# Shaping a nanobody against an ArsR-type protein

The target is an HTH arsR-type domain-containing protein from Thioclava pacifica. Its binding site combines helical surface with neighbouring loops.

Target sequence: MRILEAQEPKWRRMLLSVLSALAEPTRLEAMRLLRDGNEHCVCELMERIGATQSRMSRHMRVLKDAGLVIDRRDRQWVRYRLNPTMPAEIALVLEAIVRVGSANDRSAA

Starting nanobody: QVQLQESGGGLVQPGGSLRLSCAASGSISSINLMGWYRQTPGNQRELVATIFSDGIIDYADSLKGRFTISRENAENTVYLQMNSLKPEDTAIYYCKYNDYSSGSPVKFYWGQGTQVTVSS

Predicted structure:
């Protein structure tokens, strides 16, 4: 049966792309930092996470290609922030993922 | 399609307490995240706390223990209890509502803001 391959929904490809982008410690921590809603320059992300500029830039490109972040050129720096218009289903998955292992108090429903 | 009404801000002395409220009305989604951000002049908005429609809470690390978020789902209202207030807590506090309706892009709604002033 070729149904899954021939009729793979766009949502599945998008979800797998997102999960692949988040399955890396540096990129996951970057998303945790960006969750605060602020723009962060690549230099700031490098310092907070402990990655070189070239590695951080490559990671941020992976996140951008997955639709998780957007960038803005600010003079000679690139600034990143959470993509404010990502699909709701993806945004919900991301929100759940970035809370895993948080020091924040969780209350059960 | 979602309207947010904040209240409870005002002037308070250092060490005092305030309770902010934010009521959401309109097309309320079953899966949503409500929360509070604050902003001082010349600075970016700062996350304070969020709470999901299922009750899961997240706080900004910098505000440990002094602020408590809660919500009343029957009225789609979120509260921020602020204790031991300091002059540096002076800011405009904004309610935010994230709509996670399936099949659509995420939508963010912001309230008009309520001023909190801690004068010393």
């Amino acid at each position: 049966m070729r149904i899954l391959e021939a009729q793979e929904p766009k949502w599945r490809r998008m979800l797998l792309s997102v999960l692949s982008a988040l399955a890396e410690p540096t990129r996951l921590e970057a998303m945790r930092l960006l969750r605060d809603g602020n723009e962060h320059c690549v230099c700031e992300l490098m310092e907070r996470i402990g990655a070189t500029q070239s590695r951080m830039s490559r990671h941020m490109r992976v996140l951008k290609d997955a639709g998780l972040v957007i960038d803005r050129r600010d003079r000679q720096w690139v600034r990143y922030r959470l993509n404010p218009t990502m699909p709701a289903e993806i945004a919900l998955v991301l929100e759940a993922i970035v809370r895993v292992g948080s020091a924040n108090d969780r209350s059960a429903a | 399609q979602v309207q947010l009404q904040e209240s409870g801000g005002g002037l308070v002395q250092p060490g005092g307490s305030l309770r902010l409220s934010c009521a959401a009305s309109g097309s309320i989604s079953s899966i949503n995240l409500m929360g509070w951000y604050r902003q001082t002049p010349g600075n970016q908005r700062e996350l304070v706390a969020t709470i999901f429609s299922d009750g899961i809470i997240d706080y900004a690390d910098s505000l440990k223990g002094r602020f408590t978020i809660s919500r009343e789902n029957a009225e789609n209202t979120v509260y921020l209890q602020m204790n031991s207030l300091k002059p540096e807590d002076t800011a405009i506090y904004y309610c935010k509502y994230n709509d996670y309706s399936s099949g659509s892009p995420v939508k963010f709604y912001w309230g008009q803001g309520t001023q909190v002033t801690v004068s010393s």

Every structure and binding effect described here is a computed prediction, not a measurement. Residues are numbered sequentially along each chain, without an antibody numbering scheme.

Initially, the nanobody's CDR1 loop rests on target L92 and E95, CDR2 reaches target R35 and R99, and CDR3 follows the target from T85 to L92. Each variant is made from the best design so far, the current lead, and compared with it.

## The three binding loops

Problem: What happens when I31E in CDR1, F52L and D58N in CDR2, and Y100F in CDR3 arrive together?

Solution: The variant is predicted to bind worse, with no reliable placement on the target. Binder I31, F52 and Y100 originally surround target L92, while D58 pairs with target R35. Adding charge beside a leucine or removing it beside an arginine could hurt, but the effects cannot be separated.

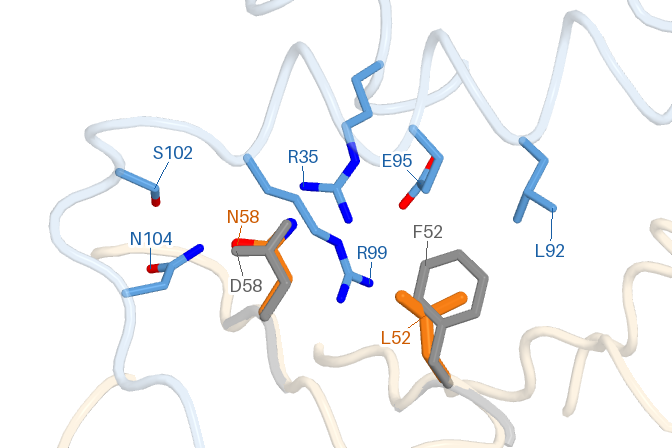
D58N and F52L overlaid on the earlier pose near target R35, L92, E95 and R99, with old side chains gray, new ones orange and target residues blue. Throughout, dashed lines are the polar contacts of just the one model drawn; only those that persist from model to model count as bonds in the text.

Problem: How does P105L, in CDR3, fare alone?

Solution: It is a predicted loss. The proline rests against target T85, whereas the leucine variant's position is uncertain. Proline restricts the backbone, which may help this version of the loop hold its shape.

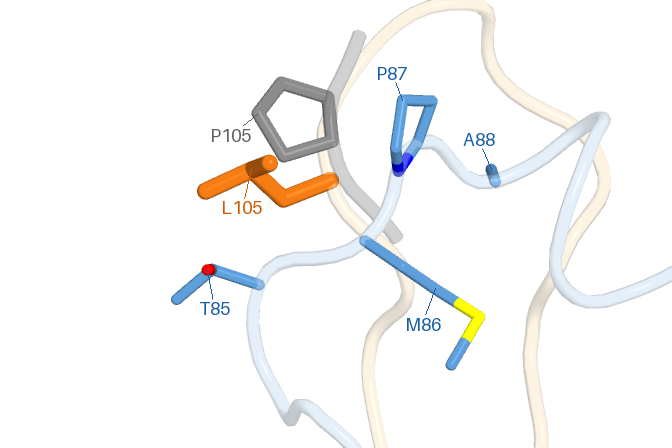
P105L beside target T85 through A88.

Problem: What about I31L in CDR1 and F52W in CDR2, with D99K and V106S in CDR3?

Solution: This is a poorer predicted binder, and its contacts are unresolved. Serine may weaken the packing of binder V106 on target A91, and tryptophan may crowd the helix. Binder D99 has no steady contact to lose, though its charge reverses.

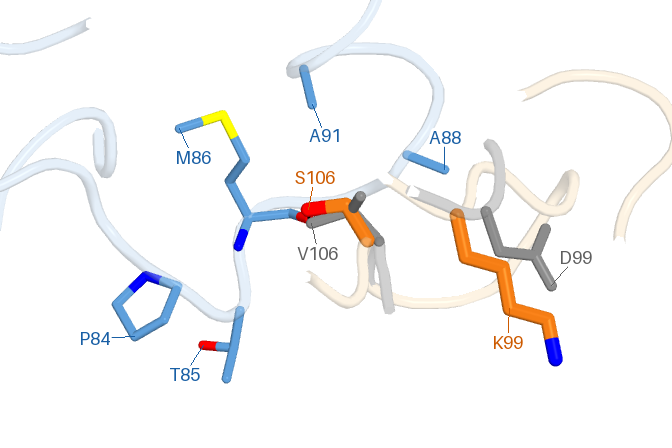
V106S and D99K with target P84, M86, A88 and A91.

## CDR3 along the target's loop and helix

Problem: What does P105G do?

Solution: It is predicted to be harmful, leaving no dependable binding geometry. Glycine removes the ring that meets target T85 and probably makes the loop costlier to order.

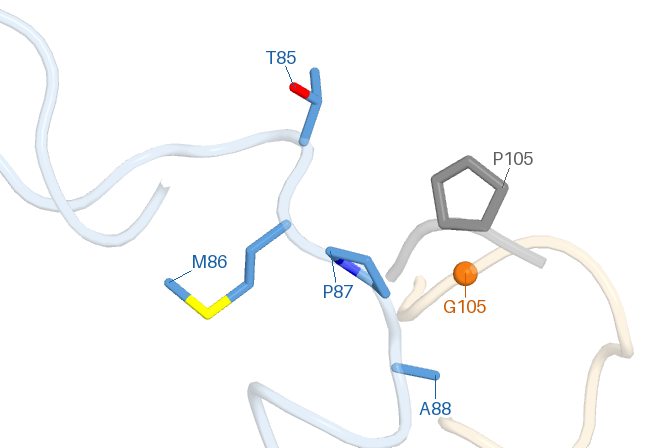
P105G beside target T85 through A88.

Problem: Y100F removes only a hydroxyl. Which way does the prediction move?

Solution: The variant is predicted to bind worse. Tyrosine lies against target A91 and L92, and although phenylalanine keeps the ring, the complex becomes uncertain. Those contacts do not explain why the hydroxyl matters.

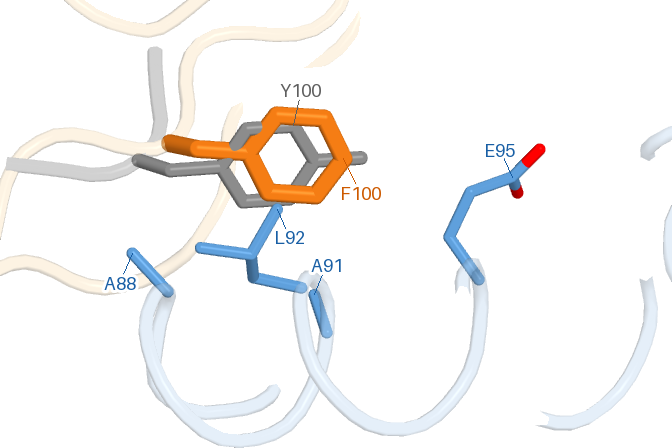
Y100F near target A88, A91, L92 and E95.

## CDR2 and the target's arginines

Problem: What follows from D58N alone?

Solution: A predicted loss follows, with no trustworthy docking arrangement. Aspartate forms a salt bridge with target R35. Asparagine is similar in size but neutral, suggesting that the charge matters.

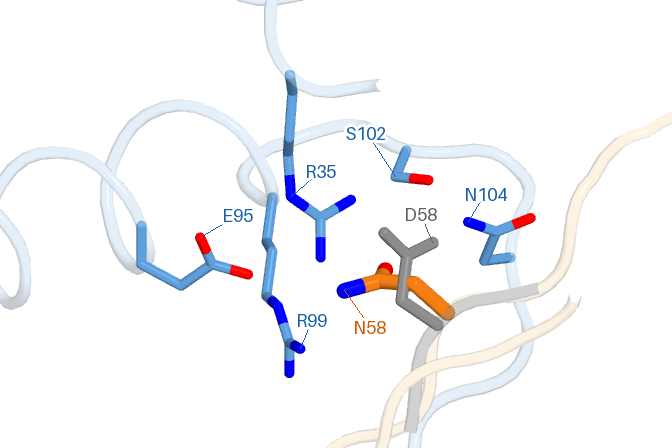
D58N overlaid on the earlier pose near target R35, E95 and R99.

Problem: How does I56H compare?

Solution: It is predicted to bind better and becomes the current lead. Histidine still lies against target R99, though the backbone hydrogen bond to it disappears, as do binder L33's packing on target E95 and binder T50's bond to target R35. A polar ring may suit the arginine's surroundings, but the contacts alone do not explain the gain.

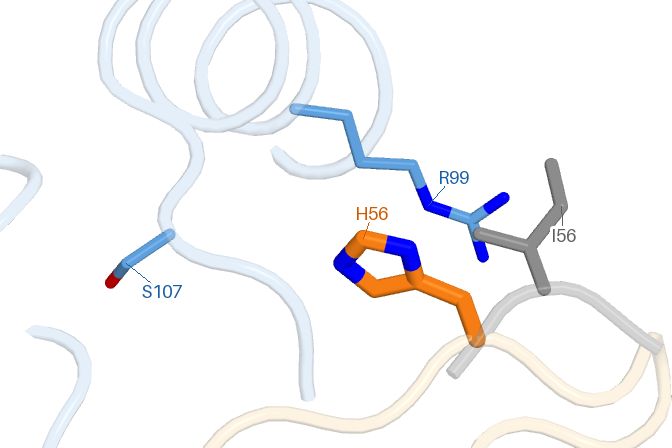
I56H with target R99 and S107.

Problem: And next door, I57T?

Solution: This mutation is predicted to be harmful. Isoleucine has no steady target contact, and threonine only grazes target R99. Binder L33 regains target E95, but H56 and V106 lose their packing on target R99 and M86 respectively, suggesting an indirect cost.

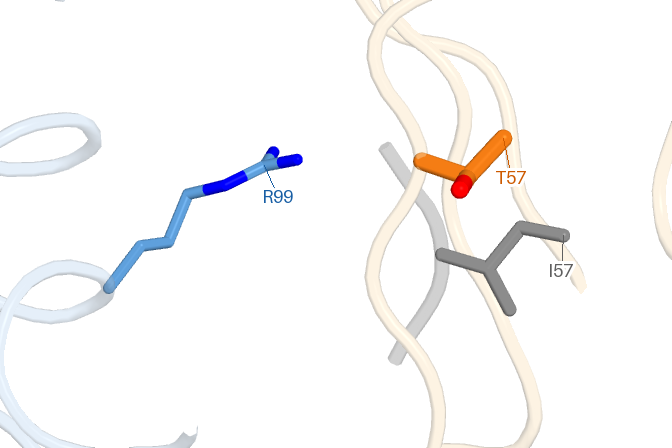
I57T near target R99.

## Around the central helix

Problem: What comes of I31L in CDR1, F52Y in CDR2, and S101G and P105L in CDR3?

Solution: The result is a poorer predicted binder that cannot be placed reliably. In the lead, I31 and F52 meet target L92, S101 brushes target A88, and P105 meets target T85. Adding glycine while removing proline may loosen CDR3, though no single cause is isolated.

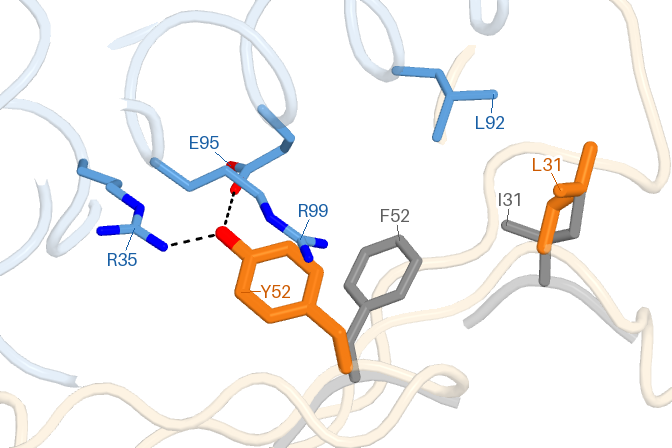
F52Y and I31L near target R35, L92, E95 and R99.

Problem: With H56 in the binder, how does P105G fare?

Solution: It is predicted to bind far worse. The ring against target T85 is gone and no clear pose emerges, again consistent with an overly flexible CDR3.

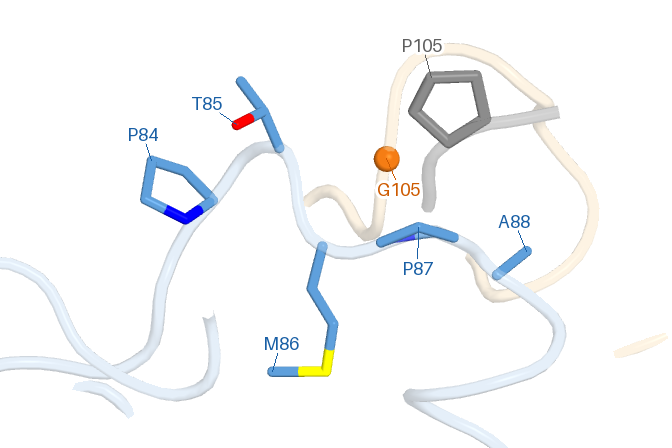
P105G beside target P84 through A88.

Problem: What is the effect of L33G in CDR1?

Solution: It brings a large predicted loss and an uncertain complex. Leucine only skims target R35 and E95, too little to explain this. It may instead support the nanobody's own loops.

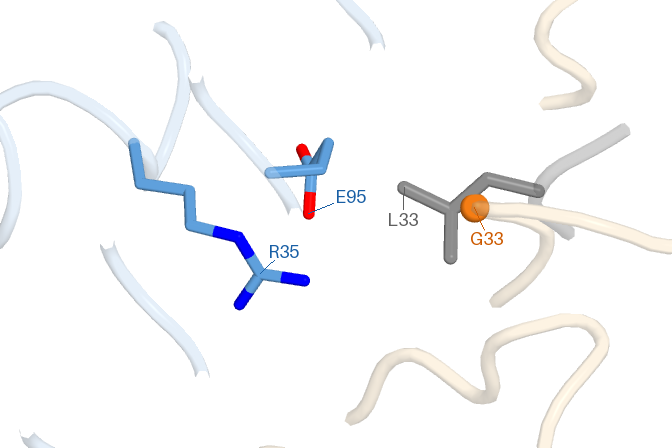
L33G overlaid on the earlier pose near target R35 and E95.

Problem: What does F52L in CDR2 do by itself?

Solution: It is a predicted gain and joins I56H in the current lead. Leucine gives up target L92 but keeps E95 and R99. Binder L47 and D58 gain packing on target R35, and binder Y59 adds a backbone hydrogen bond to it, although H56 loses its packing on target R99. The smaller side chain may let CDR2 settle differently.

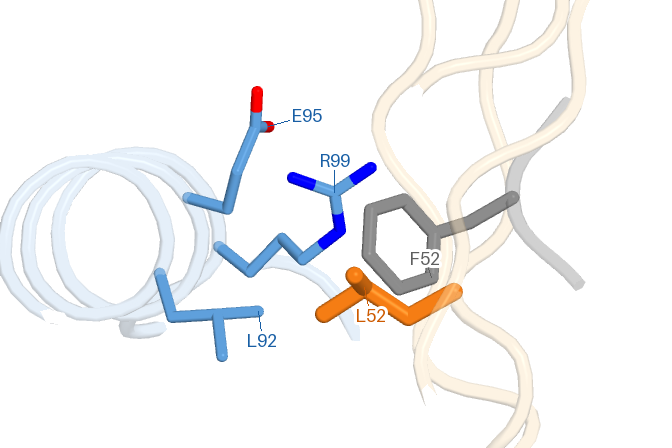
F52L against target L92, E95 and R99.

## The flanks of CDR2

Problem: Suppose CDR2 takes T50R, I51V and D58W while CDR3 takes P105Y. What then?

Solution: The variant is predicted to bind far worse, without a credible pose. In the lead, T50 hydrogen-bonds to target R99, I51 grazes it, D58 pairs with target R35, and P105 meets target T85. Adding a positive charge and removing a negative one beside two arginines is a plausible cause, as is the extra bulk.

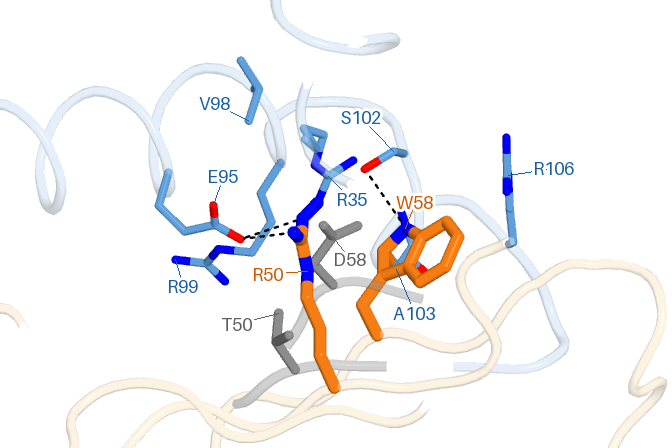
D58W and T50R near target R35, E95, R99 and R106.

Problem: How does I57T behave alongside binder L52?

Solution: It is again a predicted loss. Both side chains brush target R99, and a faint contact shifts from target S102 to R106. Binder L47 loses packing on target R35 and D36, and binder D58 on R35, so the cost again seems indirect.

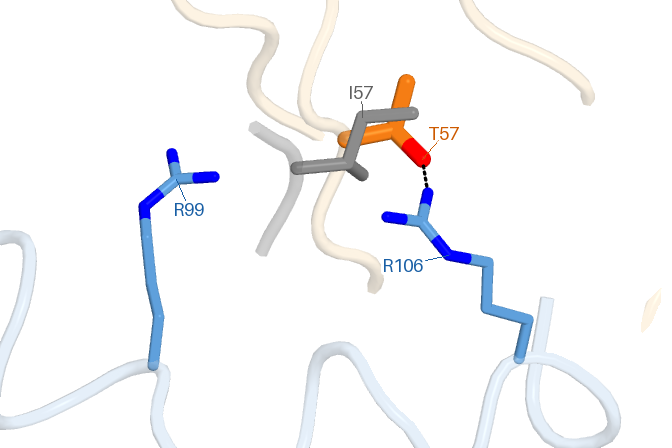
I57T near target R99 and R106.

## The CDR3 backbone and neighbouring loops

Problem: What does G103R bring to CDR3?

Solution: It makes a poorer predicted binder. Glycine's backbone hydrogen-bonds to target E89, whereas arginine finds no steady partner despite its complementary charge. Binder S102 also loses its bond to E89, and binder V106 replaces Y100 against target A88. The turn may need a shape that glycine adopts easily.

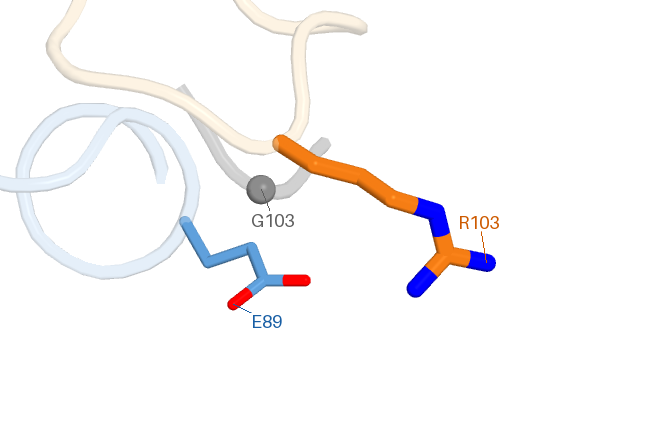
G103R near target E89.

Problem: And further along the loop, V106G?

Solution: It is predicted to be very harmful, and the binding geometry becomes unclear. Valine rests on target A91 and bonds backbone to backbone with target M86. Glycine could make that bond, so the side chain probably helps hold the backbone in place.

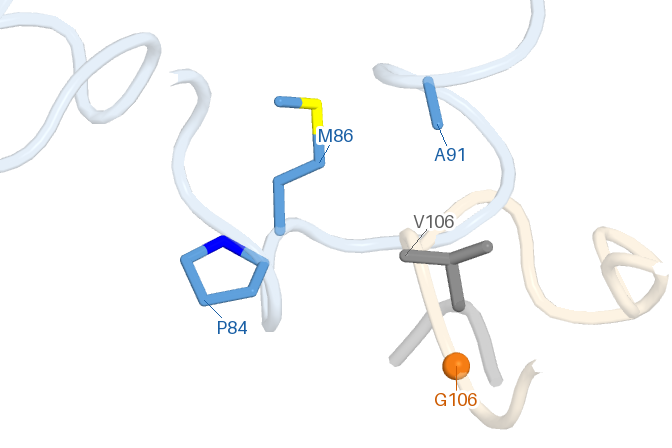
V106G overlaid on the earlier pose near target P84, M86 and A91.

Problem: What happens with H56N in CDR2 plus N98T, S102P and P105L in CDR3?

Solution: The variant is predicted to bind better, and all four mutations enter the current lead. N56 keeps the backbone hydrogen bond that H56 now makes to target R99 and adds a side-chain bond. T98 drops a faint contact with target E95, P102 only brushes target E89 where serine bonds to it, and L105 retains packing on target T85. Binder L47 and D58 lose packing on target R35, and L47 also leaves target D36.

P105L is a predicted loss alone in the starting design, so context seems to matter. Perhaps P102 restores the loop's stiffness, but no single mutation can take the credit.

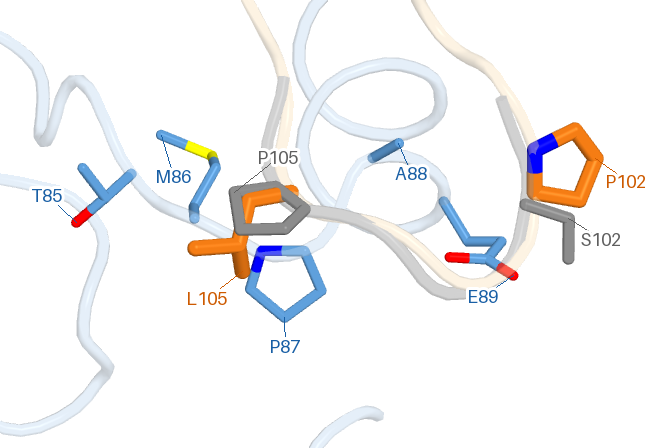
P105L and S102P beside target T85 through E89.

Problem: How does L33V in CDR1 compare?

Solution: It is predicted to bind worse. Valine still meets target E95, and binder Y100 gains packing and a hydrogen bond there, but binder L52 loses its packing on target R99. As with glycine, a shorter side chain may support its neighbours less well.

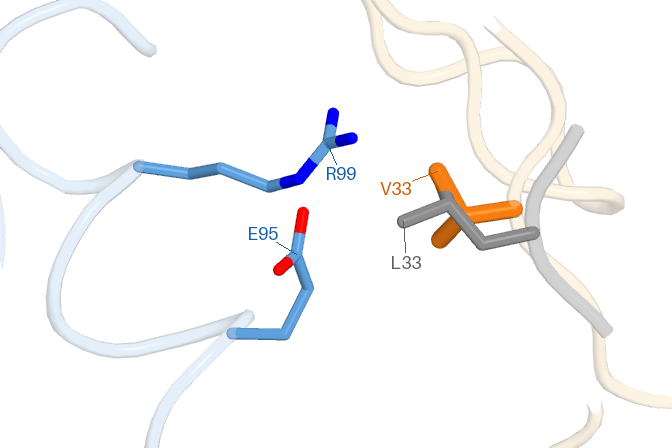
L33V near target E95 and R99.

## The whole interface

The best design carries F52L, I56N, N98T, S102P and P105L. It is predicted to bind far better than the start, with a confidently modelled interface.

Final nanobody: QVQLQESGGGLVQPGGSLRLSCAASGSISSINLMGWYRQTPGNQRELVATILSDGNIDYADSLKGRFTISRENAENTVYLQMNSLKPEDTAIYYCKYTDYSPGSLVKFYWGQGTQVTVSS

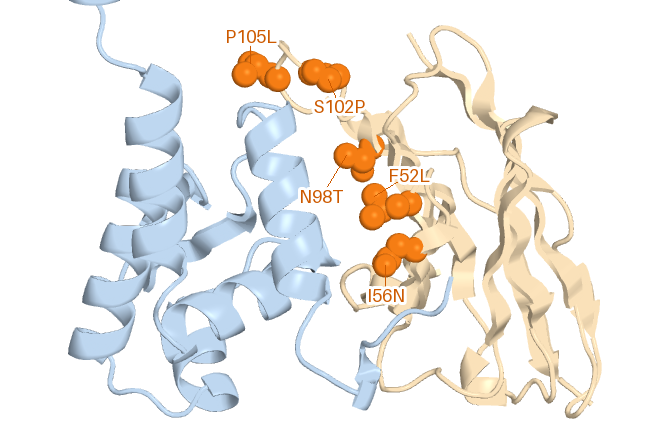
The final complex, with the target pale blue, the binder pale orange and side chains that differ from the start as orange spheres.

Facing the target's arginines, the predictions favor a negative D58 for target R35, with polar T50 and N56 and a modestly sized L52 around target R99. Along the helix, they favor keeping binder I31 and Y100 on target L92, and binder L33 on target E95.

In CDR3, they favor backbone hydrogen bonds from G103, S104 and V106 to target E89, A88 and M86 respectively. Binder position 105 suits a nonpolar side chain against target T85, with leucine favored only alongside its companion mutations.

The predictions discourage glycine at binder positions 33, 105 and 106, arginine at 103, and even the small changes L33V, I57T, D58N and Y100F.